The target was a PqqD family protein from Actinomycetes: MTMPYKLGQQFKFTQTEGGGVLLDLTKGEYWQLNELGALLVDRLSGGGLPRDVVEELAAAYPDSADRVDGDVRRLLDQLMGIGAIDHE

The starting binder was an antibody Fv: VH: EVQLVQSGAEVKKPGDSLKISCKGSGYTFTDYFVGWVRQKPGKGLEWMGIIGPVGSMTRYSPSSLGQVSISVDKSISTAYLQWSSLKASDTAMYYCARYGSDARSFLIEYYIDYWGQGTLVTVSS VL: QSVLTQPPSVSAAPGQKVTISCSGSNSIIGSNYVSWYQQLPETAPKLLIYEDNKRPSGIPDRFSGSKSGTSATLGITGLQTGDEADYYCGTWDISRNRLVFGTGTKVTVL

This is the structural model for those sequences.
Amino acid sequence: MTMPYKLGQQFKFTQTEGGGVLLDLTKGEYWQLNELGALLVDRLSGGGLPRDVVEELAAAYPDSADRVDGDVRRLLDQLMGIGAIDHE
Amino acid sequence: EVQLVQSGAEVKKPGDSLKISCKGSGYTFTDYFVGWVRQKPGKGLEWMGIIGPVGSMTRYSPSSLGQVSISVDKSISTAYLQWSSLKASDTAMYYCARYGSDARSFLIEYYIDYWGQGTLVTVSS
Amino acid sequence: QSVLTQPPSVSAAPGQKVTISCSGSNSIIGSNYVSWYQQLPETAPKLLIYEDNKRPSGIPDRFSGSKSGTSATLGITGLQTGDEADYYCGTWDISRNRLVFGTGTKVTVL
């Protein structure tokens, strides 16, 4: 949560009207993101720290603030598992 | 009321082509992914594949890839499963599936929220 | 390929509790949501549980889902003869981009 990530070289992130898409250019596989997932990936691609995104989301969605940290950690684990992100 | 109504049972021979259908009603068809699950006699559920509601973003299981085609016609709210050449091992019950998604998951995860009644396909010589 | 393993069968008397396990790896159970499906004899499956522990409208609260580590569990309390069915867990395997079903469990009411 306190270290920067980078998008894997074979992945392309594209924003969509309701979220985003990650495309593995090598395998031709893709994953869909909701609006908040797309925001996280966008911030990470810009060099943002996951901790700063957690704070941003918790402030924007106070009714869900106690779940945001766990949800972000879960997404990071999933993205690392498919090779879409890695530590800088 | 959400309903997925499938075409009737089929009795076929090896080598025959076949296209079975699934018509969705009681919801906005273009908001949901649809797909197919098969169940061979006496066996469990086997996922075959999923397609987006406008006919794009198709994914197949390894056993289905290259063996069947999944398609949609959004103008009549209908999904299809199609074989160009049936085999005896294709004998199974085929279920149409509508997919829900987890509203809290940032990376979208799917589950089946409604099932069709099933289409029995029997392939025998 | 990831396999979700369930016991082949469980049984109990009416009114009793049964539990059905669904075992997998951390990458499929631990990191992903689990759903459960009920297939009554000679019928299509129906959704029973989604997002690990949520019930769709119309599913009574005697059906419950939970998850711990690499195992998910379906609980059925107040067992009724109408609960005699096959039960399947399922998860959307993010890494393989597909739905994976468990091996299935037949519940018999004695």

The site joined a target strand (Y30 to L33) and loop residue N34 to helical surfaces bearing hydrophobic residues such as L36, L57 and L75 and polar ones such as D71, R74 and Q78. Antibody residues carry H: or L: for the heavy or light chain, numbered sequentially along each, and target residues have no prefix. All structures and binding effects here were computed, not measured. Each step was compared with its parent, the best design up to that point.

## Step 1: H:E109 and L:N97

H:E109->P/L:N97->Q made predicted binding much weaker. H:E109 had formed a salt bridge with R74 and a hydrogen bond to Q78, while L:N97 had bonded to the Y30 backbone and rested against W31. The variant could not be placed reliably. Proline removes the charge and may have distorted CDR-H3, but neither replacement was tested alone.

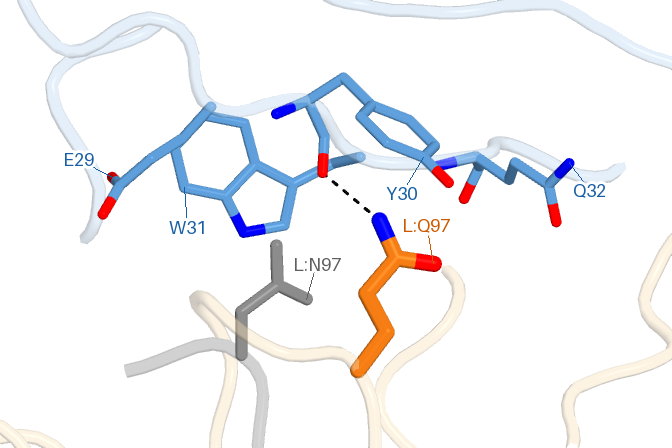
L:N97->Q near E29, Y30, W31 and Q32, with the old side chain gray, the new one orange and target residues blue. The close-ups each come from a single predicted structure, whose polar contacts are dashed; a bond that most other predictions lack is treated as absent in the text.

## Step 2: L:S31 and L:I94

L:S31->N/L:I94->V was superior by the score and became the parent. L:N31 kept the backbone hydrogen bonds to R74 and Q78, and L:V94 kept the one to W31. Main-chain bonds can survive a change of side chain, which may explain the tolerance, but these contacts did not explain the gain.

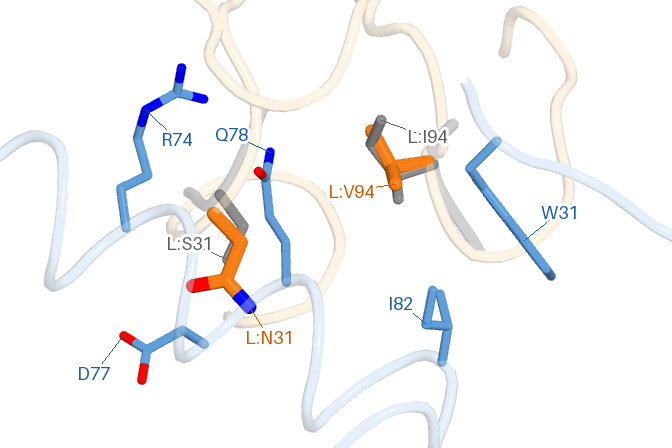
L:S31->N/L:I94->V with W31, R74 and Q78.

## Step 3: L:N31 and L:N97

Predicted binding was weaker with L:N31->G/L:N97->L. Glycine held the backbone bond to Q78 but lost R74, and neighboring L:N32 lost its bond to Q78. Leucine still lay against E29 and W31, but without an amide it could not bond to E29 or the Y30 backbone. The thinner polar network was a plausible cause.

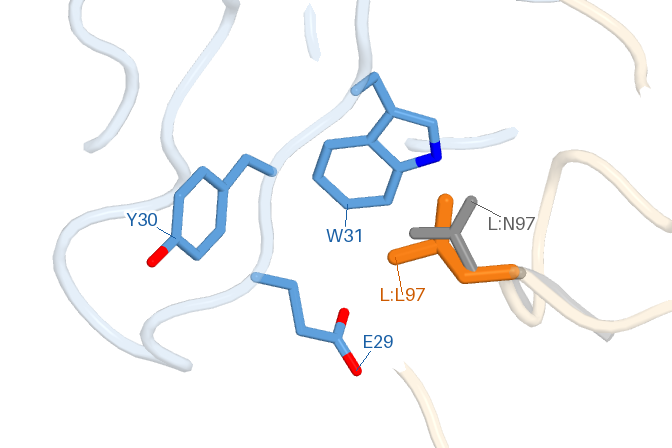
L:N97->L beside E29, Y30 and W31.

## Step 4: H:R59 and H:I108

H:R59->M/H:I108->V was predicted to destabilize the complex. Arginine had made a salt bridge with E29 and both packed and bonded against Y30, whereas methionine only grazed Y30. H:V108 preserved the main-chain pairing with Q32, trading contact with N34 for L33. Other polar links disappeared too, including the H:R104 salt bridge to D71, so the cost may have been spread across the interface.

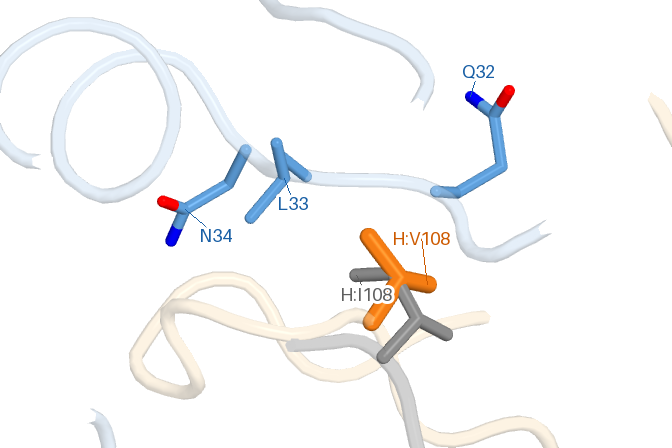
H:I108->V alongside Q32, L33 and N34.

## Step 5: H:R104 and H:L107

H:R104->K/H:L107->F proved far inferior by the score. H:R104 had paired with D71 while lying against the similarly charged R67, and H:L107 had nestled among W31, L33, L75 and Q78. No dependable pose emerged. Phenylalanine may have been too bulky for that space, or lysine a poor substitute for arginine's broad charged group.

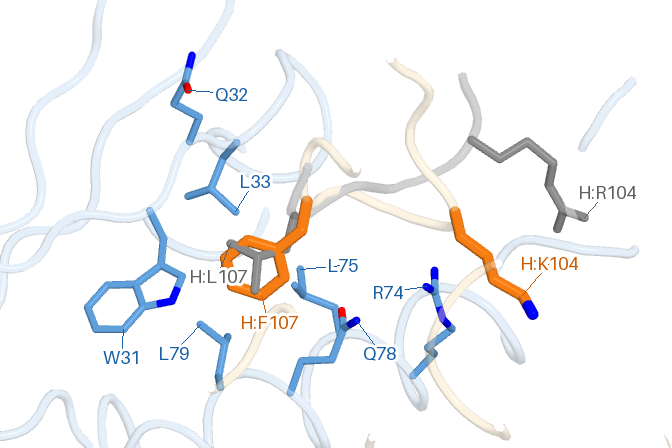
H:R104->K/H:L107->F with W31, L33, R74, L75 and Q78.

## Step 6: H:F106 and H:L107

With H:F106->Y/H:L107->I, predicted binding was stronger, and both replacements were carried forward. Tyrosine retained the main-chain bond with N34 and the packing against L36, G37, D71, V72 and L75, though not L57 in this model. Isoleucine stayed against W31, L33 and L75 but left Q78, which L:V94 now touched.

The gain came despite losing the links from H:R104 to D71 and L:N97 to E29. The pair may have fitted the hydrophobic patch better, but their contributions could not be separated.

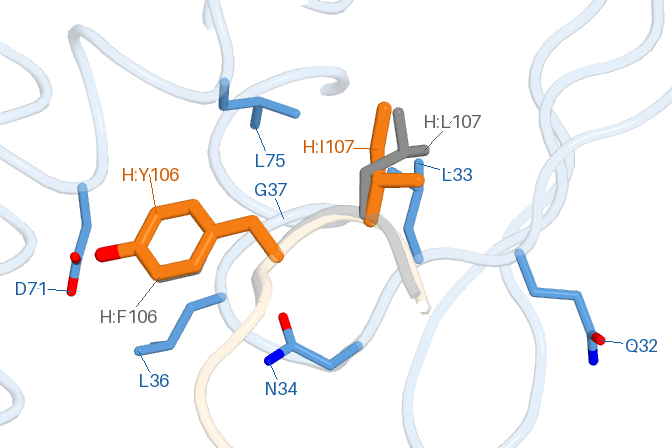
H:F106->Y/H:L107->I among L33, N34, L36, G37, D71 and L75.

## Step 7: L:Y33

L:Y33->F was predicted to stabilize the complex, giving a new parent. Either ring leaned against R74, and the H:R104 salt bridge to D71 returned. The tyrosine hydroxyl had made no hydrogen bond to the target, so removing it may have lowered the cost of shedding water there.

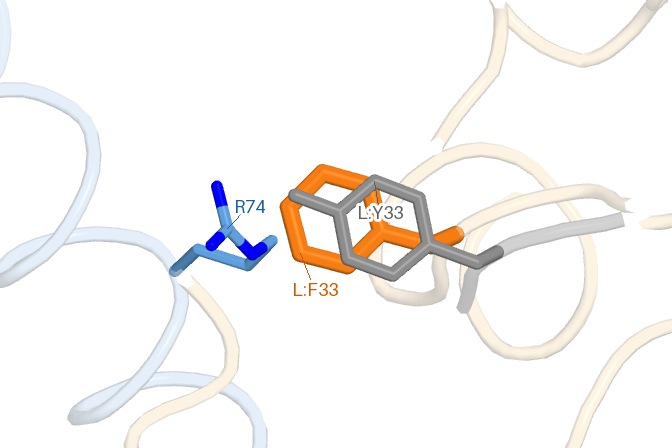
L:Y33->F next to R74.

## Step 8: H:M57

Predicted binding became far weaker after H:M57->D. Methionine had lain across Y30 and Q32, with a backbone hydrogen bond to Y30, while the variant's placement was uncertain. A short, charged aspartate probably could not replace that flexible nonpolar packing.

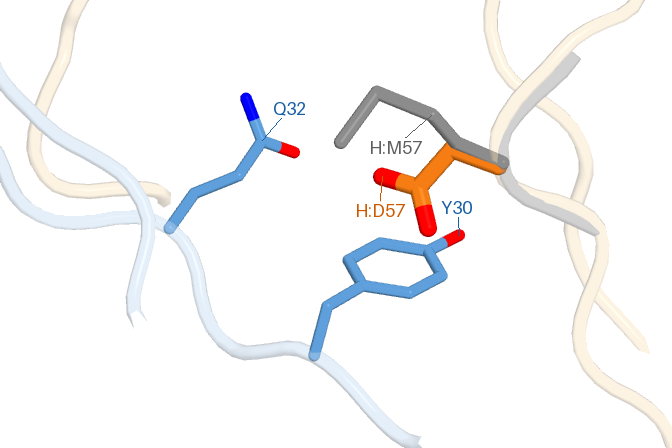
H:M57->D laid onto the parent's pose, near Y30 and Q32.

## Step 9: H:V54 and L:L99

By the score, H:V54->A/L:L99->A was inferior. Neither position touched the target consistently before or after, although H:Y106 lost a contact with L57 that the parent had regained. Trimming these side chains may have removed support from the loops, an indirect effect the contacts could not establish.

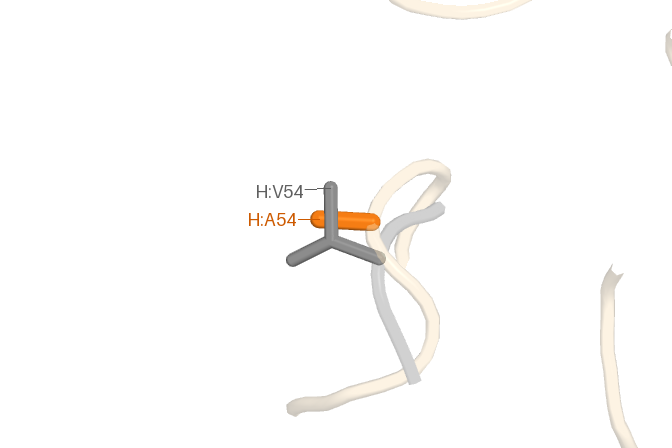
H:V54->A, with no target residue close enough to draw.

## Step 10: L:G30

L:G30->A gave weaker predicted binding. Glycine had just brushed R74, and alanine made no lasting contact. Elsewhere, H:T58 lost its backbone bond to Y30, H:Y106 left L57, and H:I108 left L33. CDR-L1 may have needed glycine's small size or backbone freedom to seat the antibody well.

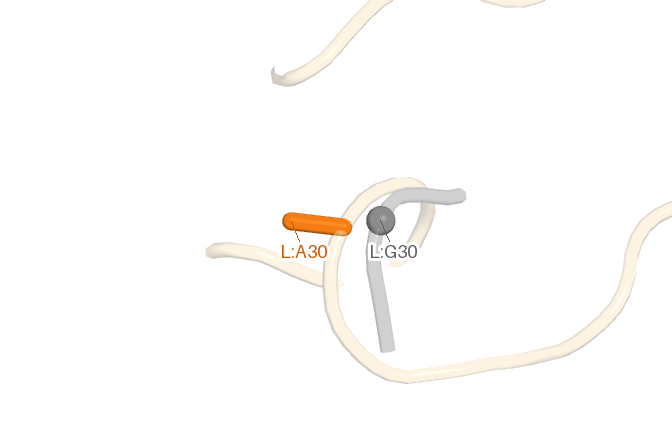
L:G30->A, with no target residue in drawing range.

## Step 11: H:G55

H:G55->N was predicted to destabilize the complex. Neither residue engaged the target steadily, but nearby H:M57 and H:T58 lost their backbone bonds to Y30, and H:M57 came away from Q32. New contacts, including a salt bridge from H:R59 to E29, apparently did not compensate. Asparagine may have reshaped CDR-H2.

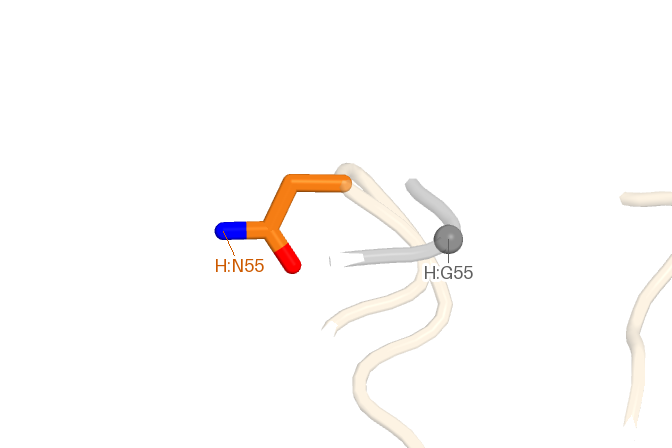
H:G55->N, with no target residue near enough to show.

## Step 12: H:F33 and H:D102

H:F33->L/H:D102->M left predicted binding essentially unchanged, and the parent was retained. Leucine gave up the ring's contact with Q32, while neither H:D102 nor H:M102 had a regular target partner. H:R59 and L:N97 gained interactions with E29 as H:T58 and H:R59 lost contacts with Y30, so gains and losses may have balanced.

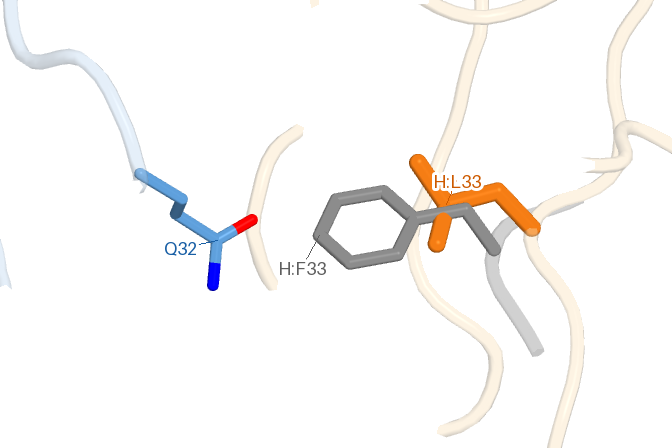
H:F33->L near Q32.

## Step 13: H:Y110

H:Y110->I was markedly inferior by the score. Tyrosine had hydrogen-bonded to Q32, and the variant yielded no trustworthy pose. Isoleucine has no side-chain group for that bond, and losing the ring may also have unsettled CDR-H3.

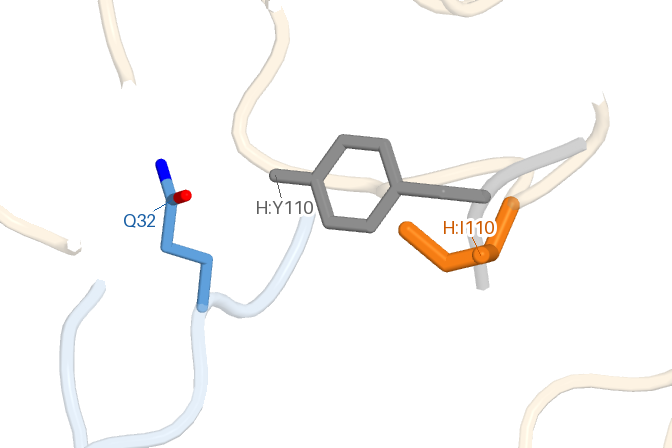
H:Y110->I laid onto the parent's pose, beside Q32.

## Step 14: H:R59 and L:S95

H:R59->T/L:S95->K was predicted to destabilize the complex greatly. Threonine bonded to Q32 where arginine had rested on Y30, and lysine, like serine, only skimmed W31 and I82. The antibody shifted, with CDR-H2 reaching E17 and V21 while H:M57 lost its bond to Y30. H:R104 moved away from R67, but any relief of repulsion seemingly did not offset the altered fit.

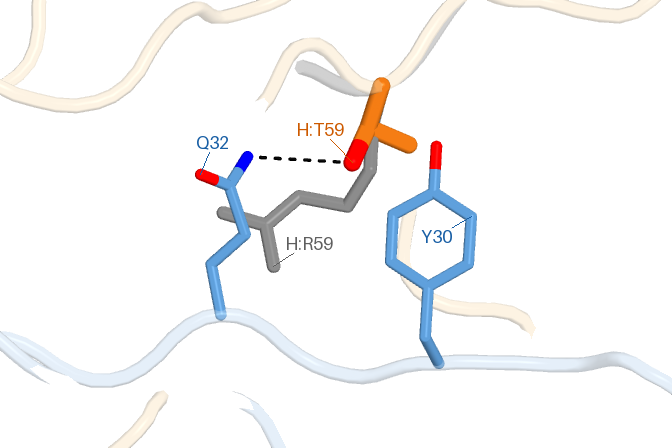
H:R59->T near Y30 and Q32, with the parent laid onto the new pose.

## Step 15: H:M57 and L:G30

Predicted binding was much weaker for H:M57->D/L:G30->A. In the parent, methionine had covered Y30 and Q32 and glycine had lightly touched R74. The variant had no reliable placement. Each replacement had been unfavorable alone, and H:M57->D had been enough for a large loss.

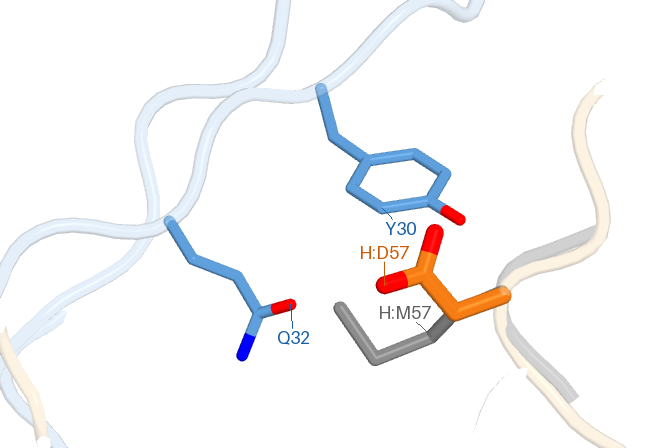
H:M57->D overlaid on the parent's pose, with Y30 and Q32.

## The resulting design

The best design came from step 7: VH: EVQLVQSGAEVKKPGDSLKISCKGSGYTFTDYFVGWVRQKPGKGLEWMGIIGPVGSMTRYSPSSLGQVSISVDKSISTAYLQWSSLKASDTAMYYCARYGSDARSYIIEYYIDYWGQGTLVTVSS VL: QSVLTQPPSVSAAPGQKVTISCSGSNSIIGNNFVSWYQQLPETAPKLLIYEDNKRPSGIPDRFSGSKSGTSATLGITGLQTGDEADYYCGTWDVSRNRLVFGTGTKVTVL

It carried H:F106->Y/H:L107->I/L:S31->N/L:Y33->F/L:I94->V. Its predicted binding was far stronger than the starting design's, and its interface was modelled with confidence.

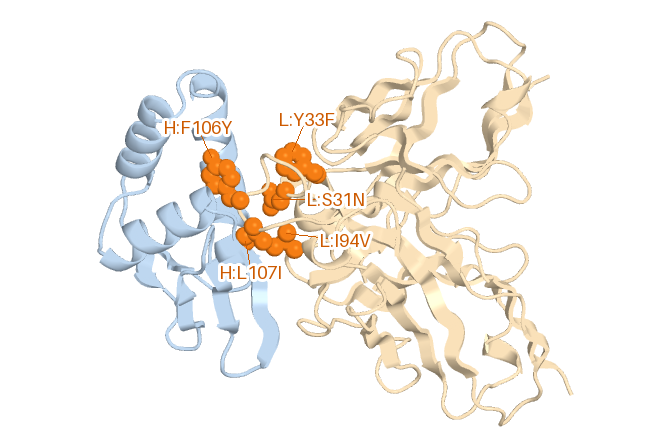
The final complex, with the target pale blue, the binder pale orange and side chains that differ from the start as orange spheres.

## What this target wants

The predictions favored a CDR-H3 that combined main-chain bonding with hydrophobic packing. H:Y106 and H:I108 paired with the backbone of N34 and Q32, while aromatic H:Y106 and aliphatic H:I107 covered the patch around W31, L33, L36 and L75. Polar partners surrounded them: H:R104 for D71, H:E109 for Q78 and H:Y110 for Q32.

Outside that loop, the models preferred nonpolar H:M57 and long H:R59 against Y30, an amide at L:N97 for the Y30 backbone, and a plain aromatic ring at L:F33 against R74. L:N31 and L:V94 added backbone bonds to Q78 and W31.

The predictions argued against aspartate at H:M57, isoleucine at H:Y110, and enlarging L:G30 or H:G55, even though those glycines made little or no contact. Proline at H:E109, phenylalanine at H:I107 and replacements of H:R59 or L:N97 also looked risky, but were only tested alongside other changes.